The surface this nanobody covers on its target, an Rrf2 family transcriptional regulator from Allosaccharopolyspora coralli, consists mostly of helices and loops, where alanines, glycines and prolines lie among charged side chains. Every structure and binding outcome described here is computed rather than measured.

Target sequence: MRISTRTDYGVRALIELARANRLLSAEQIATAQHISQPFLLTLLAELRRAGLVTSQRGKNGGWSLARPAQAITIADVIRAVDGPLINVHGSRPEDIDYGSAGHGLQLVWIALRSSLREVLEHVTITDVADGTLPPSIHSRTQDDEVWHSR

Starting nanobody: QVQLVESGGGLVQAGGSLRLACIASGRTIVPESMAWFRQAPGKEREFVAAIYWYGGRTYYGESVKGRFTISRDNAKNTVYLQMNRLKPEDTAVYFCAARAEYTAPDGLLKYEAFWGQGTQVTVSS

This is the structural model for those sequences.
Amino acid sequence: MRISTRTDYGVRALIELARANRLLSAEQIATAQHISQPFLLTLLAELRRAGLVTSQRGKNGGWSLARPAQAITIADVIRAVDGPLINVHGSRPEDIDYGSAGHGLQLVWIALRSSLREVLEHVTITDVADGTLPPSIHSRTQDDEVWHSR
Amino acid sequence: QVQLVESGGGLVQAGGSLRLACIASGRTIVPESMAWFRQAPGKEREFVAAIYWYGGRTYYGESVKGRFTISRDNAKNTVYLQMNRLKPEDTAVYFCAARAEYTAPDGLLKYEAFWGQGTQVTVSS
Repeated sequence: MRISTRTDYGVRALIELARANRLLSAEQIATAQHISQPFLLTLLAELRRAGLVTSQRGKNGGWSLARPAQAITIADVIRAVDGPLINVHGSRPEDIDYGSAGHGLQLVWIALRSSLREVLEHVTITDVADGTLPPSIHSRTQDDEVWHSR
Repeated sequence: QVQLVESGGGLVQAGGSLRLACIASGRTIVPESMAWFRQAPGKEREFVAAIYWYGGRTYYGESVKGRFTISRDNAKNTVYLQMNRLKPEDTAVYFCAARAEYTAPDGLLKYEAFWGQGTQVTVSS
């Protein structure tokens, strides 16, 4: 799994909307997060299609969250802009016929998805915006070993 | 194809109760969450409630918190909205929405948001 620019910028856009607690223009969001406005508009449209943001037209229009920030997970943002958390050649791991020889690999992919959900489904936009992360995030990031690429 | 079908709308007196249901159909759909939104005449669409399928976590809009309860049927792709102590300002078209994985006609796994056509709820004073 790779965390795309779309996901990273999508989360950052939602953080701005959560902190403002009001309508923001695409320009205000783009300026605050150093995102190009045309790219941001594509992300906002996808987030709107997913029911995570809403827009209003007019002089005082703009963008806002379509649901409370505590009801938006990091997984929700990934799915909205990048699709399923795990996609193995266009399929769910459980839907692939690996045969008996490949069954172990199927289990590895299912276990990976389970681990991703445990993190991504339990961290909300509120958690990130407020800096009040779940204890499981702190426990996973306390060991110096996890801060180094391997 | 995926279809969301709302039911349970209608006319009710202020102070009354109503229960909406939303049934997700389609063998390729695996809901991650389902939600209710509403839109009153001349107003923007408003978030009402959401439930996550596997975790059971629920969330509510401020205007309905304490009066509305969202729930799901574990054996079905069905979600319910119990609406109590209804007020005239609850009058709206209520839309069911789902975010789900599905297998598209091309055989590829995709993720999309799906919306129902809506059901009218009218609360008379």

Numbering runs sequentially along each chain, not by an antibody scheme. Residues belong to the binder unless identified as the target's.

Round 1 changes Tyr59 to Trp in CDR2 and Tyr102 to Asp in CDR3, a pair predicted to be neutral. Trp59 rests against target Gln70 and Ala71 as the tyrosine does, adding a hydrogen bond to that glutamine's backbone. Tyr102 only grazes target Arg92, and Asp102 has no lasting partner. Salt bridges are both gained and lost elsewhere. The starting design remains the baseline, the best design so far.

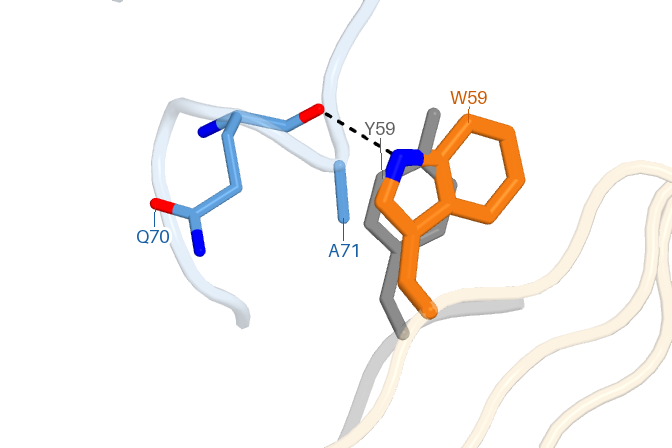
Tyr59 to Trp beside target Gln70 and Ala71, with the old side chain gray, the new one orange and target residues blue. Throughout, dashed lines are the polar contacts of just the one model drawn; the text counts only contacts that most of the models share.

Round 2 combines Arg57 to Tyr in CDR2 with Tyr111 to Asn in CDR3, and is computed to be strongly unfavorable. In the baseline, Arg57 forms a salt bridge with target Glu121 and hydrogen bonds to its backbone, while Tyr111 lies against target Arg79, Gly83 and Pro84. The variant cannot be placed reliably, and either substitution could be responsible. Both are dropped.

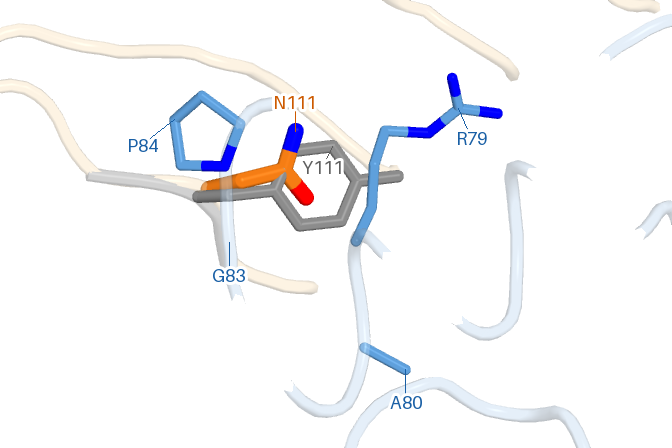
Tyr111 to Asn, with target Arg79, Ala80, Gly83 and Pro84.

In round 3, Ser33 to Arg in CDR1 is predicted to destabilize the complex greatly. The serine just brushes target Arg67, and the variant has no dependable binding geometry. A long cation may crowd this spot and repel that arginine, so Ser33 stays.

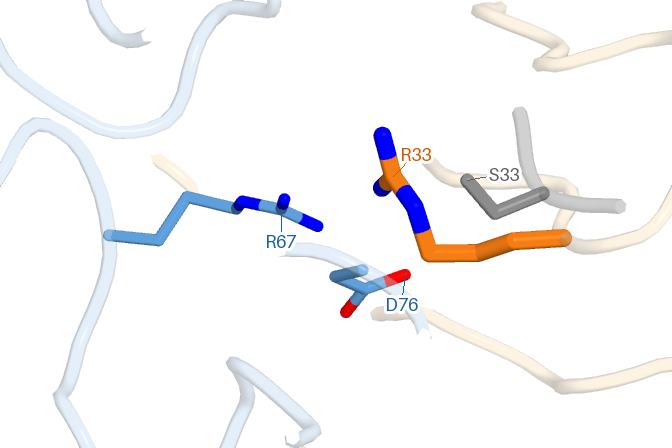
Ser33 to Arg near target Arg67 and Asp76.

Round 4 takes Tyr111 to Met, and the modelled interaction is essentially unchanged. Methionine covers the same target residues, Arg79, Gly83 and Pro84, suggesting that this patch needs nonpolar bulk more than an aromatic ring. The baseline keeps tyrosine.

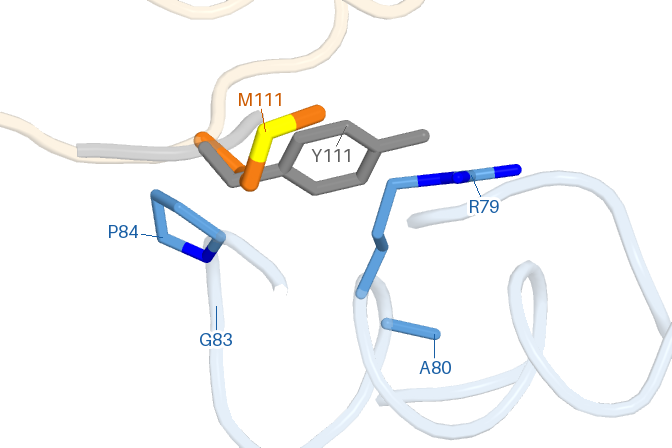
Tyr111 to Met, with target Arg79, Ala80, Gly83 and Pro84.

With Tyr59 to Asp in round 5, the modelled interaction gets much weaker. Tyrosine and tryptophan both lie across target Gln70 and Ala71, whereas the aspartate variant has no reliable placement. A short carboxylate probably offers too little packing surface and is costly to remove from water. It is discarded.

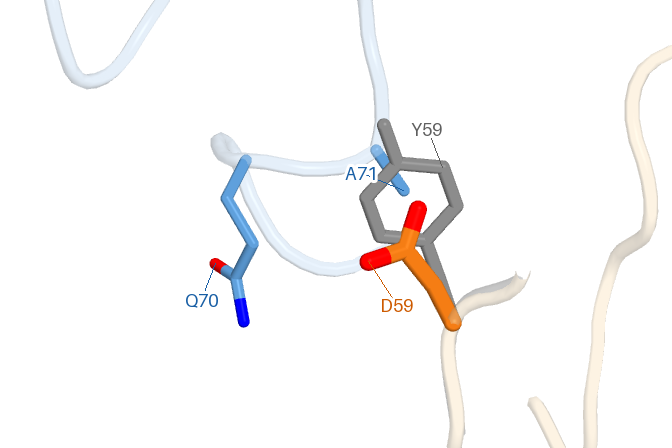
Tyr59 to Asp beside target Gln70 and Ala71.

Round 6, Glu101 to Tyr in CDR3, is predicted to be neutral. The salt bridge to target Arg92 disappears, but the ring keeps contact with target Pro84, reaches target Arg79 and Gly83, and hydrogen bonds to the backbones of those two. Leu109 meanwhile loses some of its contacts. The gains and losses appear to cancel, and Glu101 stays.

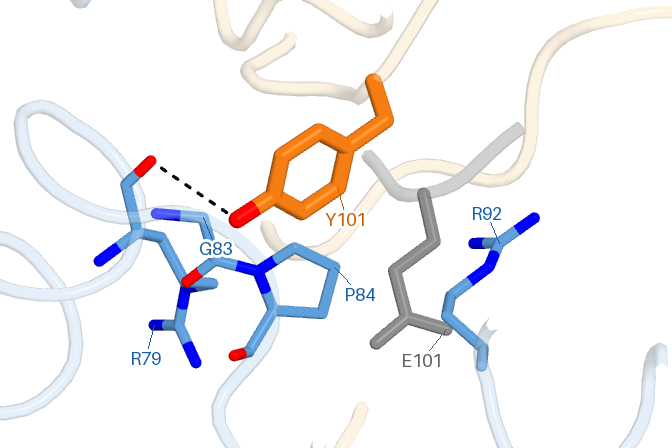
Glu101 to Tyr among target Arg79, Gly83, Pro84 and Arg92.

Round 7 changes Ala113 to Val in CDR3, with little computed effect. Both side chains touch target Ala50, and the extra methyl groups find no new partner. The baseline is unchanged.

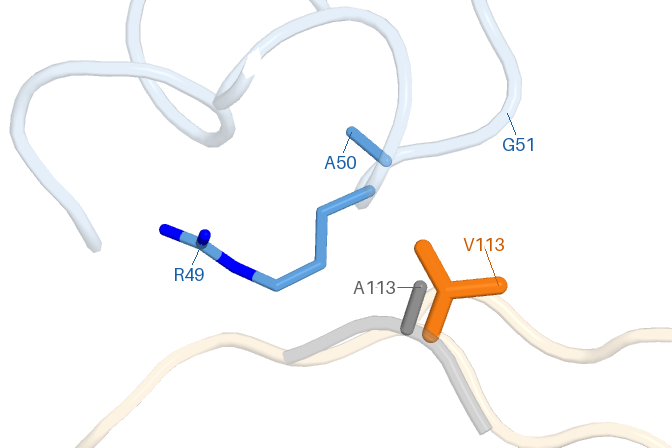
Ala113 to Val near target Arg49, Ala50 and Gly51.

Ala113 to Tyr, in round 8, is predicted to be deleterious. Where alanine and valine sit against target Ala50, tyrosine leaves the complex without a trustworthy arrangement. Space beside this target helix may be too limited for a ring, and alanine is retained.

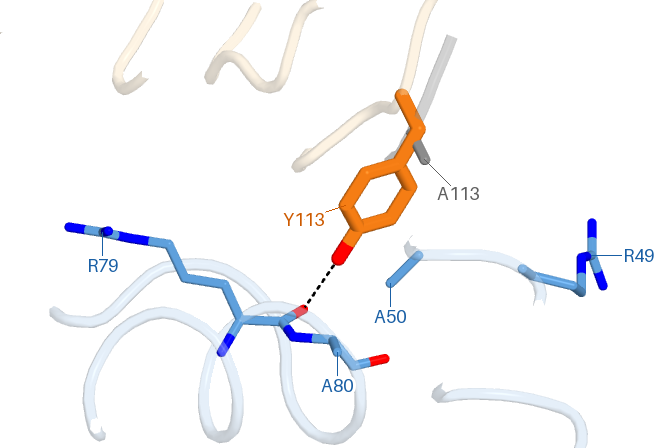
Ala113 to Tyr, with target Arg49, Ala50, Arg79 and Ala80.

Round 9 tests Tyr111 to Arg, which is computed to be highly unfavorable. No convincing complex emerges, so the explanation is an inference: a site that accepts tyrosine or methionine against target Gly83 and Pro84 may resist a positive charge, especially beside target Arg79. Tyr111 remains.

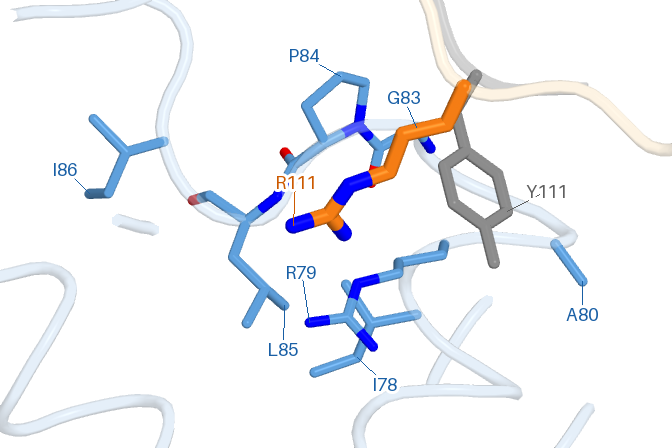
Tyr111 to Arg, overlaid on the baseline's pose, near target Arg79, Ala80, Gly83 and Pro84.

In round 10, Arg99 to Met in CDR3 is predicted to stabilize the complex. Arg99 forms a salt bridge with target Asp76 but also sits close to the positive charge of target Arg67. Methionine gives up the bridge and settles against target Ala50, while Tyr52 gains a hydrogen bond to target Arg67. Relief of repulsion, together with nonpolar packing, plausibly outweighs the lost ion pair. Met99 enters the baseline.

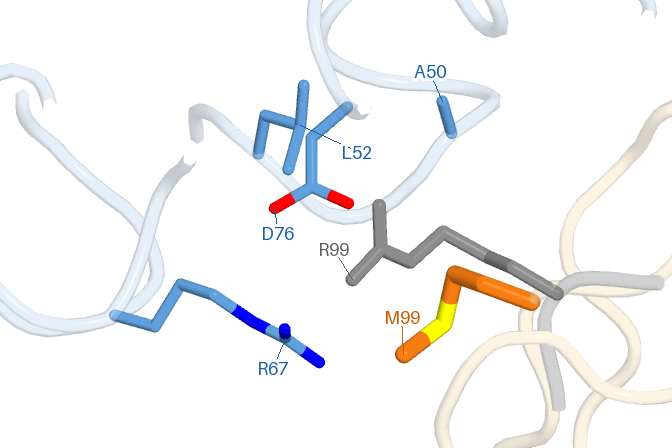
Arg99 to Met among target Ala50, Leu52, Arg67 and Asp76.

Round 11 pairs Tyr52 to Arg in CDR2 with Leu109 to Tyr in CDR3, and the modelled interaction gets stronger. Arg52 trades hydrogen bonds to target Arg67 and Asp76 for salt bridges with target Asp76 and Glu121. It keeps the hydrogen bond to the backbone of target Ala71, though it approaches the like charge of target Arg79. Tyr109 still touches target Pro84 and Arg92, but lacks leucine's contacts with target Gly90 and Ser91. The new salt bridges may explain the gain, although this round cannot separate the substitutions. Both carry forward.

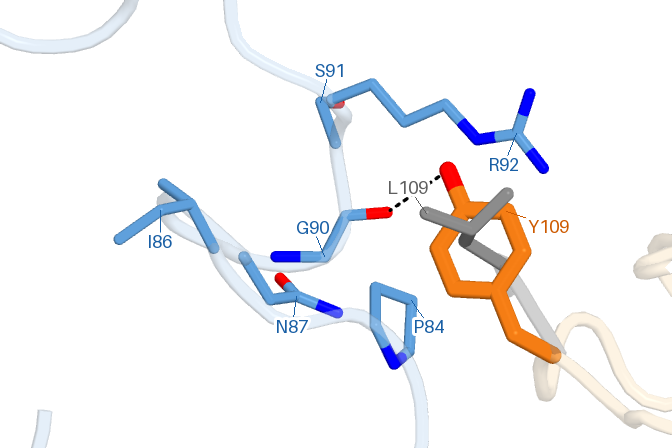
Leu109 to Tyr, with target Pro84, Gly90, Ser91 and Arg92.

Round 12 introduces Val30 to Thr and Pro31 to Ile in CDR1, plus Thr103 to Asp in CDR3; together they are predicted to be beneficial. None of the old residues touches the target consistently, and of the new ones only Thr30 makes a glancing contact, with target Arg92. The contacts do not explain the gain. All three join the baseline.

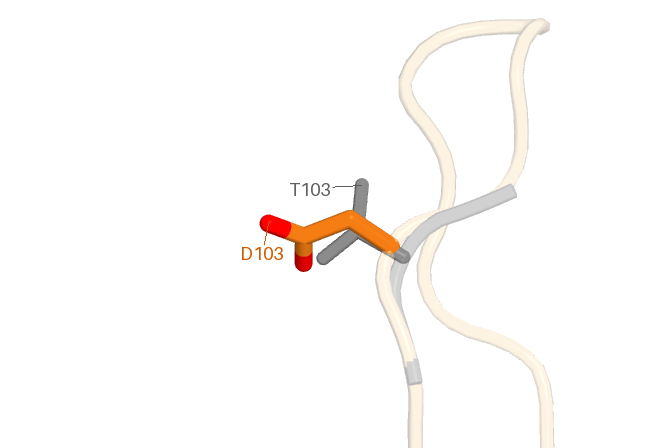
Thr103 to Asp, with no target residue near enough to draw.

Arg52 to Pro, in round 13, is predicted to be severely deleterious. The baseline arginine pairs with target Asp76, while proline makes no persistent contact. Losing that bridge is a likely cause, and proline may also distort the CDR2 backbone. New contacts at Tyr59 and Met99 do not compensate, so the substitution is dropped.

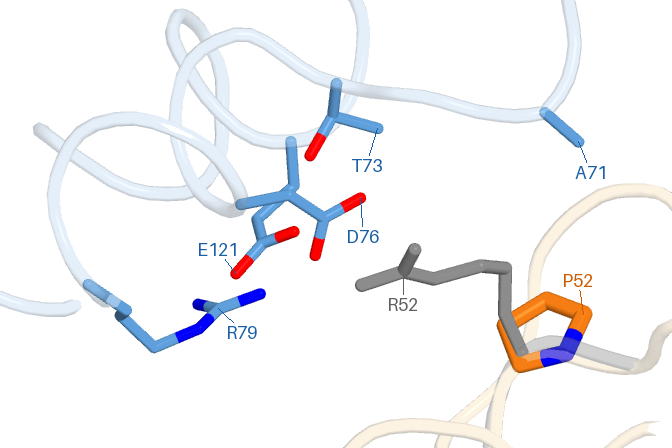
Arg52 to Pro, with target Ala71, Thr73, Asp76, Arg79 and Glu121.

Round 14 changes Tyr59 to Met and leaves the modelled interaction about as strong as before. Methionine preserves the packing against target Gln70 and Ala71. Taken with the tryptophan and aspartate variants, this suggests a need for a sizeable uncharged side chain. The baseline retains Tyr59.

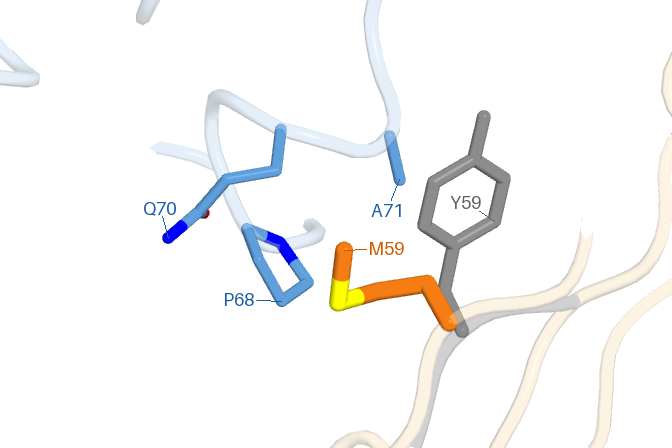
Tyr59 to Met beside target Pro68, Gln70 and Ala71.

Round 15 returns Arg52 to Tyr, which is computed to be unfavorable. Tyrosine hydrogen bonds to target Arg67, Asp76 and the Ala71 backbone, and packs more broadly than arginine, yet cannot form the salt bridge with target Asp76. Because only this position changes, the result supports a contribution from Arg52 itself, probably through charge pairing. Arginine stays.

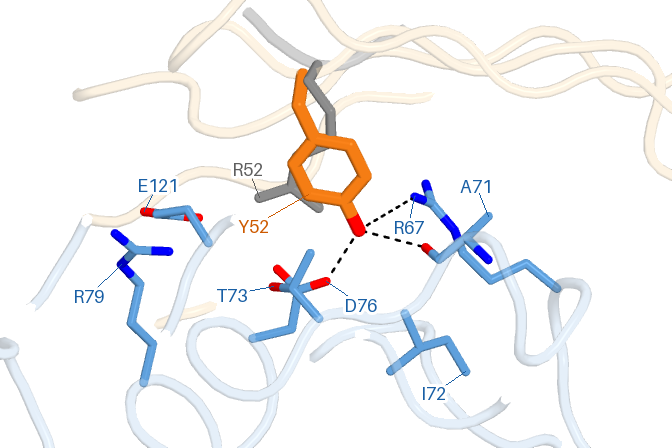
Arg52 to Tyr, with target Arg67, Ala71, Thr73 and Asp76.

The best design overall is the baseline from round 12, carrying Val30 to Thr, Pro31 to Ile, Tyr52 to Arg, Arg99 to Met, Thr103 to Asp and Leu109 to Tyr. Its interface is confidently predicted, and its modelled interaction is far stronger than the starting design's.

Final nanobody: QVQLVESGGGLVQAGGSLRLACIASGRTITIESMAWFRQAPGKEREFVAAIRWYGGRTYYGESVKGRFTISRDNAKNTVYLQMNRLKPEDTAVYFCAAMAEYDAPDGLYKYEAFWGQGTQVTVSS

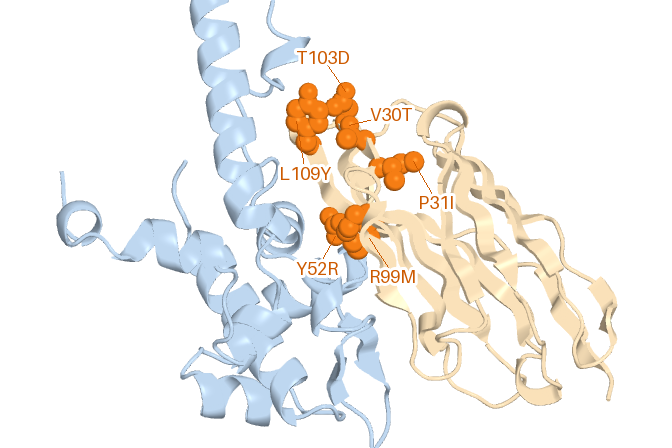
The whole final complex, with the target pale blue, the binder pale orange and side chains that differ from the start as orange spheres.

Against this target, the predictions favor carefully placed charge: arginine at binder position 52 to pair with target Asp76, but methionine at 99, where a positive charge lies close to target Arg67. They favor large, uncharged side chains, such as tyrosine or methionine, at 59 against target Gln70 and Ala71 and at 111 beside target Arg79, with a small residue at 113. Around these, Glu32, Glu101 and Glu112 pair with target Arg79, Arg92 and Arg49 respectively, and framework Phe47 rests on target Arg67 and Pro68, though none is shown to be essential. Tyr109, Thr30, Ile31 and Asp103 are supported only as parts of combined substitutions. The predictions argue against arginine at 33 or 111, aspartate at 59, proline at 52, tyrosine at 113, and the pairing of Tyr57 with Asn111.